Target, an outer membrane efflux protein from a Synergistaceae bacterium: MLEQDKIALEQKELDVKSEVETAWAEIESTLQHLKASEKALELAKESLRLAEVGFREGVTPQLDLLNAQTSLTSARLDHARSQYNHLLTIVALKVTEGTVIEWTGERR

Starting binder, an 82-residue minibinder: SEEARQLDQIVRKLGNPRIALEIARRRAAAAPDDPELRRLAREVRRAYRRRDKAGVERVLRQTLRRAVAEGVDIVEVVDGVL

The two are predicted to dock like this:
Amino acid sequence: MLEQDKIALEQKELDVKSEVETAWAEIESTLQHLKASEKALELAKESLRLAEVGFREGVTPQLDLLNAQTSLTSARLDHARSQYNHLLTIVALKVTEGTVIEWTGERR
Amino acid sequence: SEEARQLDQIVRKLGNPRIALEIARRRAAAAPDDPELRRLAREVRRAYRRRDKAGVERVLRQTLRRAVAEGVDIVEVVDGVL
Repeated sequence: MLEQDKIALEQKELDVKSEVETAWAEIESTLQHLKASEKALELAKESLRLAEVGFREGVTPQLDLLNAQTSLTSARLDHARSQYNHLLTIVALKVTEGTVIEWTGERR
Repeated sequence: SEEARQLDQIVRKLGNPRIALEIARRRAAAAPDDPELRRLAREVRRAYRRRDKAGVERVLRQTLRRAVAEGVDIVEVVDGVL
């Protein structure tokens, strides 16, 4: 094997290793965000429940109830986005591994 | 919206109408009382036969959005097909 060919092969192997490491780091990062968003969603649900009780008992202003409702809506959207982000990182790893190939609409 | 963009990327990268059909089929089997999931499975098969790439992607998108709205773990659903 010519020295130039050996150097080119070694560089390609390092490039692939770096791509895989980046993919795993992204999977871990989005998983942590997903877990945080799940906790935030549960807190928003409880906060709304407490605001509803307080509103019925006359100790919570209507504005506070509306704010709790708005916060729950935001937490649900962030949770859905976090699920999609995490799935994207899983699919990206599968594409890097060659397990998933994008379809172009042409005959296969 | 950002959620729609993310889902579009997922759908493009899944890349294969066989994958899309299997996802739709498994979702329909897991919720047999939901006729919309059976309709989606039929629609992705029809779109594939007509080589309608946008149709396959549209049906896969709707199937995944429905699963998220129903609280289904979409990572497990997709990874189980791959």

The site runs along a target helix, from charged R81 through a hydrophobic stretch of Y84, L87, L88 and V91, and extends to W103 in a loop. The binder meets it mainly with helices 1, 4 and 5. All structures and binding effects here are computed, not measured. Each design is made from, and compared with, the best so far, called the reference.

## Design 1: L7K, G15A, L64F

Q: Binder L7 rests on target Y84, binder G15 grazes target W103, and binder L64 has no steady contact. With L7K, G15A and L64F, should we expect improvement?

A: No, expect a steep decline, with no reliable bound structure. Putting a charge where leucine meets an aromatic ring may be costly, though no mutation is tested alone here.

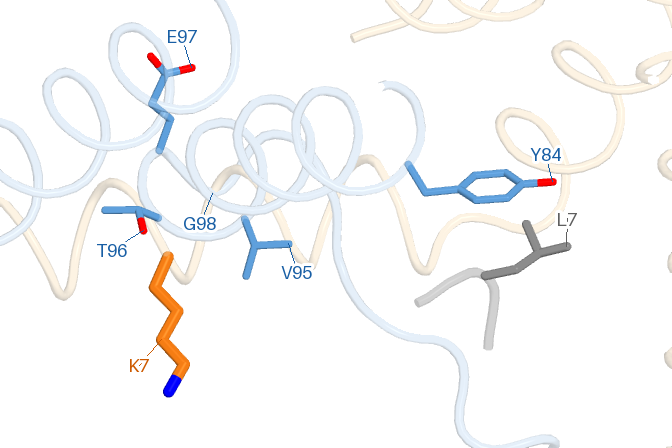
L7K overlaid on the reference pose near target Y84, with the old side chain gray, the new one orange and target residues blue. Each close-up shows one of several predicted models, with close polar atoms joined by dashes; a bond that most other predictions lack is treated as absent in the text.

## Design 2: E3Q, L7Y, Y48V

Q: Binder E3 forms a salt bridge with target R81 and joins binder L7 against target Y84; binder Y48 has no regular partner. Do E3Q, L7Y and Y48V undermine the reference?

A: Yes, predicted binding suffers badly, and the binder cannot be placed with confidence. Lost charge at position 3 or added bulk at 7 could contribute.

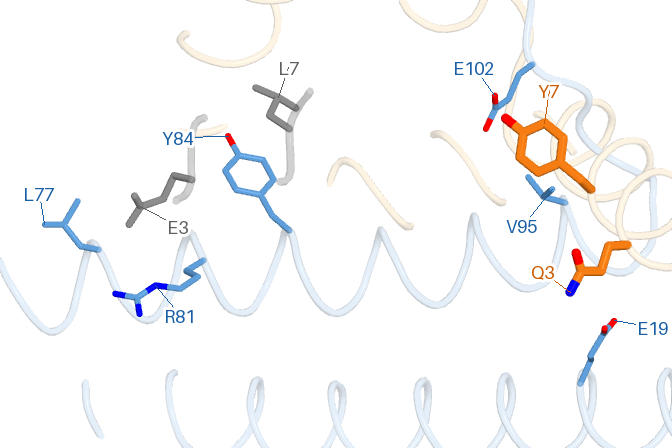
L7Y and E3Q overlaid on the reference pose, with target L77, R81 and Y84.

## Design 3: D73R

Q: Binder D73, in the loop before helix 5, makes no lasting target contact. Does D73R leave binding intact?

A: Yes, and it greatly improves predicted binding. The arginine lies against target E38 and forms a salt bridge, probably because it is long enough to reach and carries the opposite charge.

Nearby, binder V68 gains packing against target A80 and Q83, and the backbone of binder V72 hydrogen-bonds to target Q83, although binder E2 loses its packing on target R81. One charge pair seems to help seat the whole loop. This design becomes the reference.

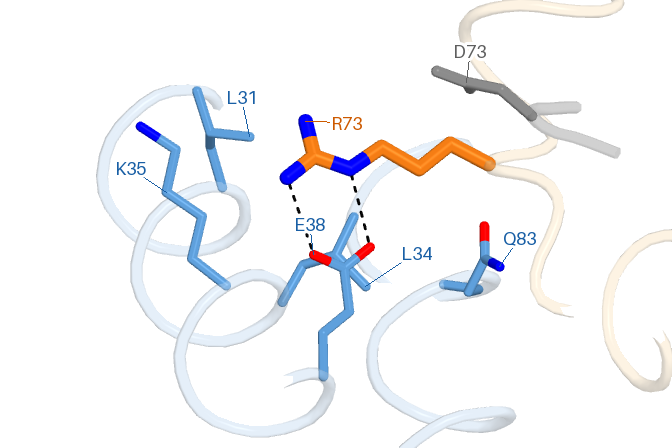
D73R with target L31, L34, K35, E38 and Q83.

## Design 4: E3R, I74V, V78E

Q: Binder E3 now touches target L77 and Y84. Binder I74 contacts target Q83, Y84 and L87, and binder V78 shares that leucine. What is the expected effect of E3R, I74V and V78E?

A: They are expected to diminish binding sharply, and no convincing complex emerges. Plausible causes include an acid against hydrophobic target L87 and a positive charge near target R81.

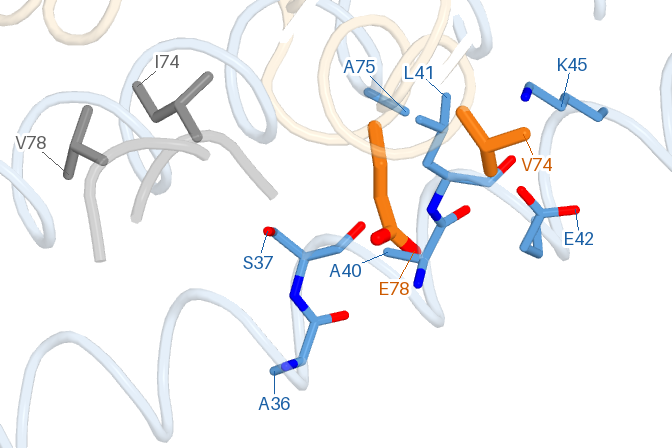
I74V and V78E overlaid on the reference pose, with target residues including S37, L41 and K45.

## Design 5: I10V, V56Q, R73D

Q: Binder I10 nestles among target Y84, L87 and L88, binder V56 meets target W103, and binder R73 pairs with target E38. What happens to binding with I10V, V56Q and R73D?

A: It likely drops a long way, leaving the binder's position uncertain. R73D undoes the earlier gain, while the other mutations may weaken hydrophobic packing.

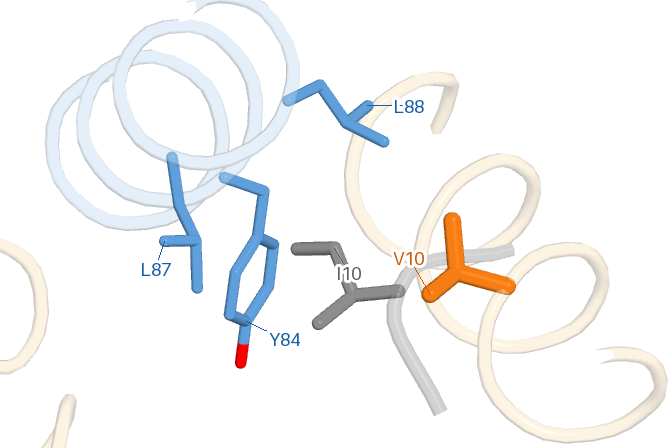
I10V overlaid on the reference pose, with target Y84, L87 and L88.

## Design 6: Q6I

Q: Binder Q6, in helix 1, hydrogen-bonds to target N85 and touches target R81, Y84 and L88. Will the target be bound less tightly after Q6I?

A: No, about equally tightly in the prediction. Isoleucine gives up the hydrogen bond but sits against target Y84, N85 and L88. Binder E2 and K13 also gain packing on target R81 and L88, respectively. Nonpolar contact may offset the lost bond. The reference keeps Q6.

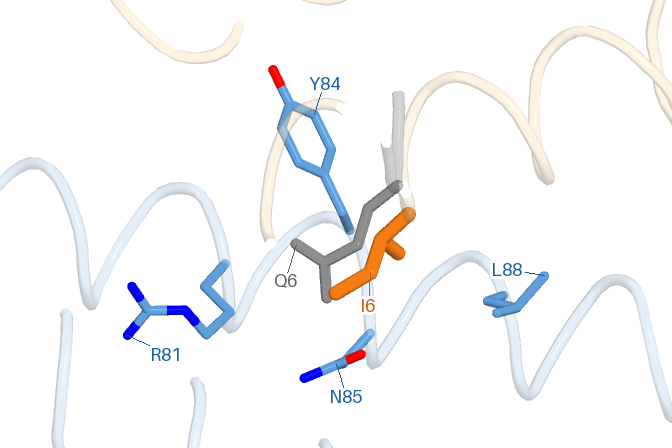
Q6I with target R81, Y84, N85 and L88.

## Design 7: L7F, Q9H, R65K

Q: Binder L7 leans on target Y84, which binder R65 only brushes, and binder Q9 touches target L88. If we introduce L7F, Q9H and R65K, should the binder improve?

A: No, expect a large decline, without a dependable pose. Phenylalanine may crowd target Y84, but this design alone cannot separate the mutations.

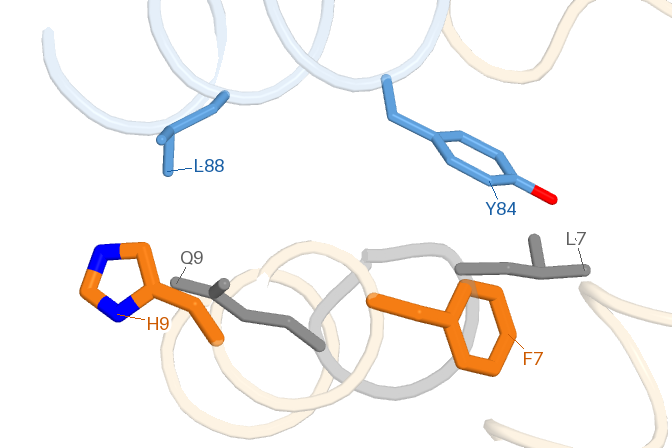
L7F and Q9H with target Y84 and L88.

## Design 8: L7F

Q: Does L7F alone, replacing the binder's leucine against target Y84, undermine what the reference does well?

A: Yes, severely: the prediction no longer settles on a bound arrangement. L7F is therefore enough to account for the previous decline. Together with the lysine and tyrosine designs, this suggests that the spot needs leucine's size and shape as well as its hydrophobicity.

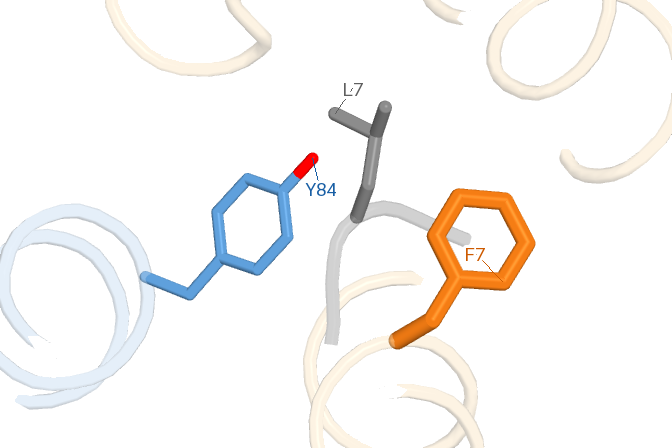
L7F with target Y84.

## Design 9: E3D, R51Q, K53Q

Q: Binder E3 lies against target L77 and Y84, binder K53 against target W103, and binder R51 has no stable contact. Do E3D, R51Q and K53Q leave binding intact?

A: No, they heavily impair predicted binding, and no trustworthy pose remains. Charged side chains also pack through their carbon stems, so shortening them at positions 3 and 53 could cost contact.

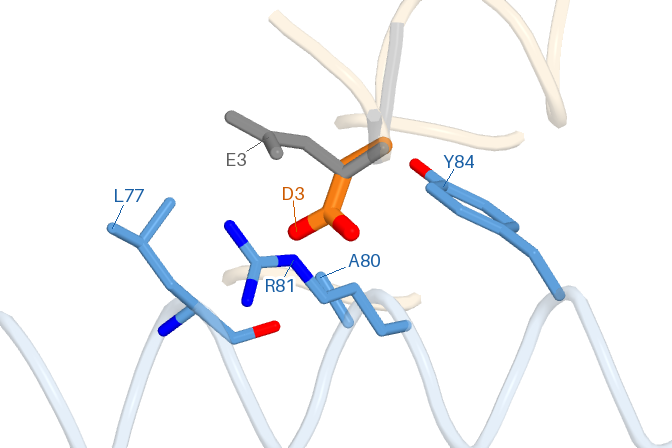
E3D overlaid on the reference pose, with target L77, A80, R81 and Y84.

## Design 10: V56Q

Q: Binder V56, in helix 4, sits against target W103. In short, what should V56Q alone do?

A: It is expected to weaken binding greatly, with no clear docking position. Compact, nonpolar valine probably suits the tryptophan ring better than longer, polar glutamine. This mutation may also have contributed to the decline in design 5.

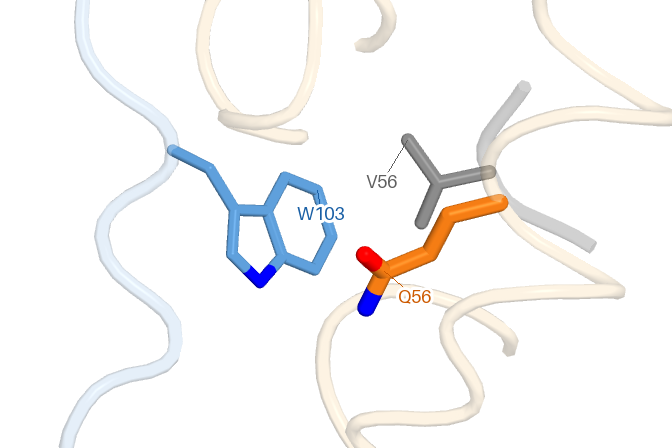
V56Q overlaid on the reference pose, with target W103.

## Design 11: R25E, V44A, R51Q

Q: Binder R25 in helix 2, V44 in helix 3 and R51 in a loop all lack steady target contacts. What happens to binding with R25E, V44A and R51Q?

A: It likely goes up. Binder Q51 just skims target W103 and the other two still have no steady partner, so contacts do not explain the gain. In the starting design, binder R51 lies near target R107, making reduced repulsion one possibility, but no single mutation can take credit. All three join D73R in the reference.

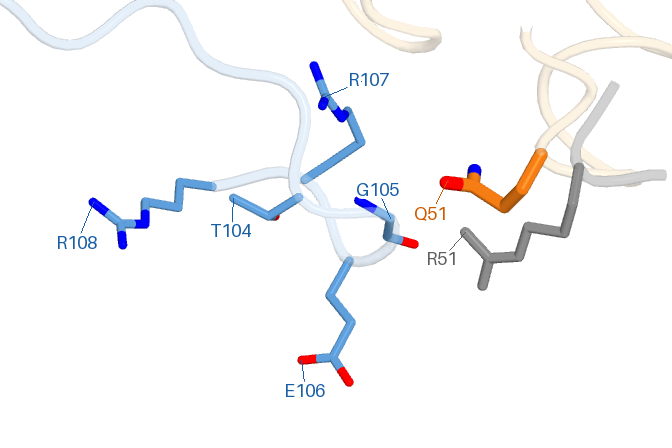
R51Q with target residues T104 through R108.

## Design 12: E3D

Q: In this reference, binder E3 touches target L77 and Y84 and forms a salt bridge with target R81. Will the target be held less tightly after E3D?

A: Yes, far less tightly by prediction, and the pose becomes unreliable. Aspartate keeps the charge but is one carbon shorter, pointing to reach and packing as the likely problem. This may help explain design 9 too.

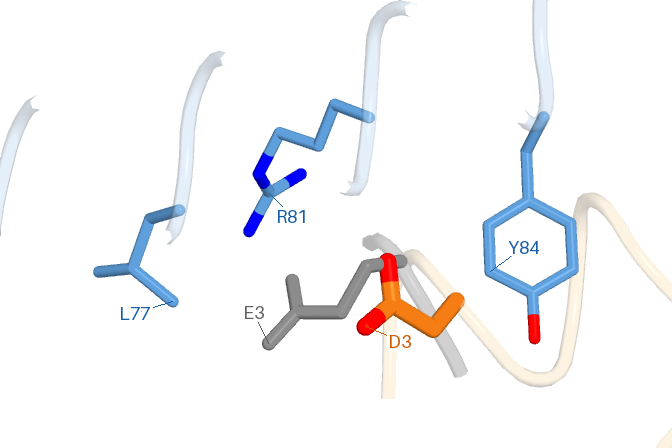
E3D with target L77, R81 and Y84.

## Design 13: K13E, N16K, V78L

Q: Binder K13 meets target V91, binder N16 brushes target I101, E102 and W103, and binder V78 rests on target L87. Should we expect improvement from K13E, N16K and V78L?

A: No, expect much weaker binding and no well-defined complex. The charge changes or the extra bulk against target L87 could be responsible.

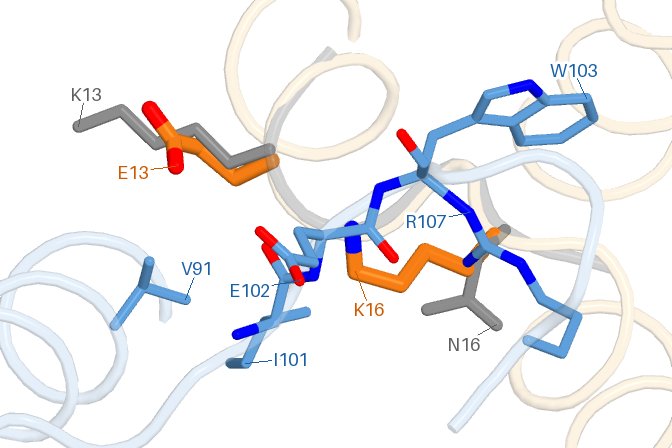
K13E and N16K overlaid on the reference pose, with target V91, I101, E102 and W103.

## Design 14: Q51V

Q: Binder Q51 makes only glancing contact with target W103. Does Q51V undermine the reference?

A: Yes, modelled binding falls sharply, with no secure placement. So faint a contact does not explain the loss. Since both arginine and glutamine allow a bound pose, this loop may prefer a flexible, polar side chain to branched valine.

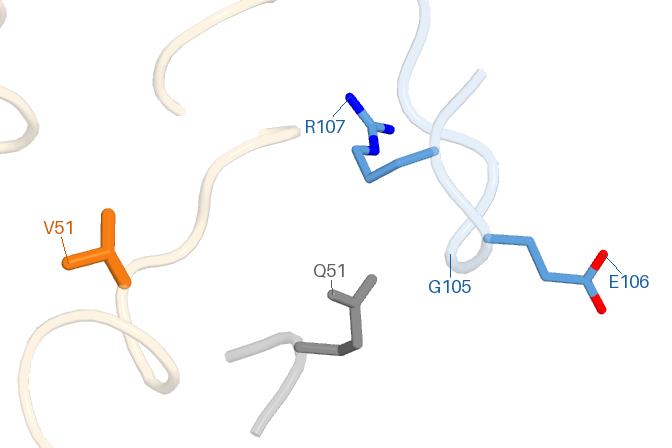
Q51V overlaid on the reference pose, with target G105, E106 and R107.

## Design 15: E2A, E3A, V68Y

Q: Binder E2 and E3 both form salt bridges with target R81, while binder V68 fits against target A80, Q83 and Y84. Does binding survive E2A, E3A and V68Y intact?

A: No, it is predicted to be badly impaired, and the docking is unresolved. The alanines remove charge and reach, while tyrosine may be too large for the valine's space.

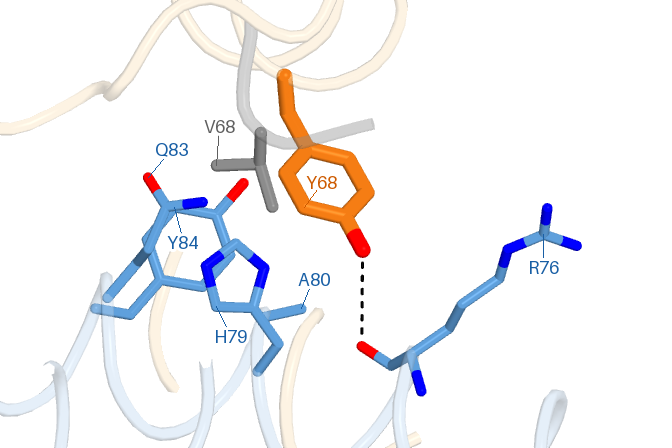
V68Y with target H79, A80, Q83 and Y84.

## Design 16: V68L, G71L, V75I

Q: Binder V68 contacts target A80, Q83 and Y84, binder G71 grazes target H79, and binder V75 touches target H86, L87 and I90. What effect is expected from V68L, G71L and V75I?

A: A large loss of binding is expected, with no credible pose. Every mutation adds bulk, so together they may overfill a close-fitting surface. Replacing glycine could also strain the loop.

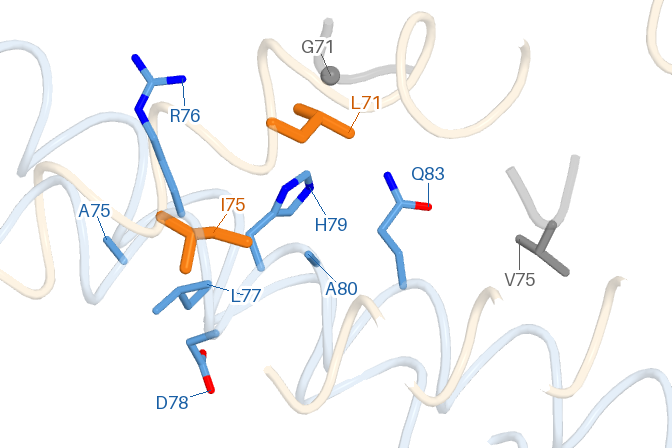
V75I and G71L overlaid on the reference pose, with target residues including H79, A80 and Q83.

## Design 17: E2D, E3P, I74V

Q: Binder E2 and E3 pair with target R81, and binder I74 lies against target Q83, Y84 and L87. Will binding be looser after E2D, E3P and I74V?

A: No, it is predicted to be about as tight. Both salt bridges disappear, but binder P3 packs against target L77, A80, R81 and Y84, and the backbone of binder S1 hydrogen-bonds to target R81. Binder V74 keeps isoleucine's contacts, including a backbone hydrogen bond to target Q83, though binder V75 loses touch with target L87.

Proline is often tolerated in a helix's first turn, and its packing may compensate for the lost charge pairs. The reference stays unchanged.

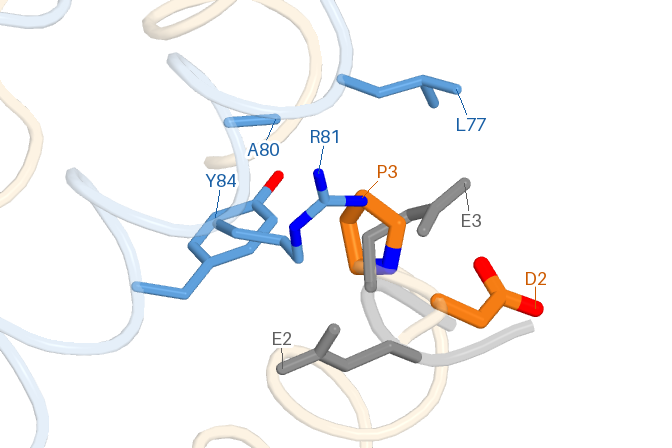
E3P and E2D with target L77, A80, R81 and Y84.

## What this target wants

The best overall is design 11, which carries R25E, V44A, R51Q and D73R and is predicted to bind far better than the start.

Its sequence: SEEARQLDQIVRKLGNPRIALEIAERRAAAAPDDPELRRLAREARRAYRRQDKAGVERVLRQTLRRAVAEGVRIVEVVDGVL

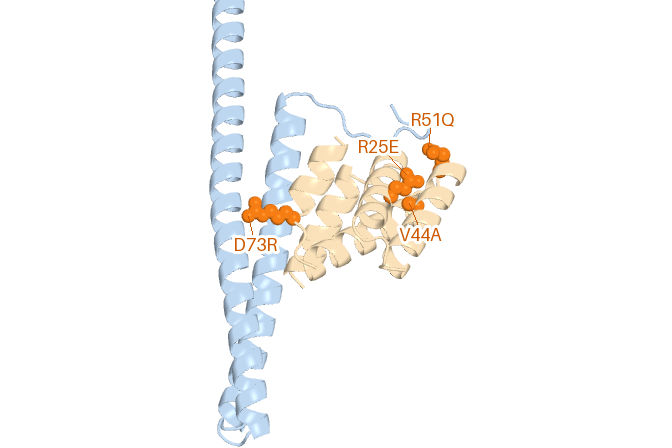
The final complex, with the target pale blue, the binder pale orange and side chains that differ from the start as orange spheres.

The predictions favor closely fitting aliphatic side chains along the target helix: binder L7, I10, L14, V68, I74, V75 and V78 cover the surface around target Y84, L87, L88 and V91. Against target W103, they favor nonpolar valine at binder position 56, accompanied by binder P17 and K53. Single mutations support L7 and V56 directly; the rest are inferred from contacts and combined changes.

At the edges, the clearest predicted gain comes from arginine at binder position 73, opposite target E38. Binder position 3 appears to need packing against target L77 and Y84, supplied by glutamate or, in one combination, proline. Binder position 6 accepts glutamine or isoleucine.

The predictions argue against phenylalanine at binder position 7, glutamine at 56, valine at 51, and aspartate at 3 or 73. More tentatively, they disfavor extra bulk at 68, 71 and 75, and new charges within the hydrophobic face.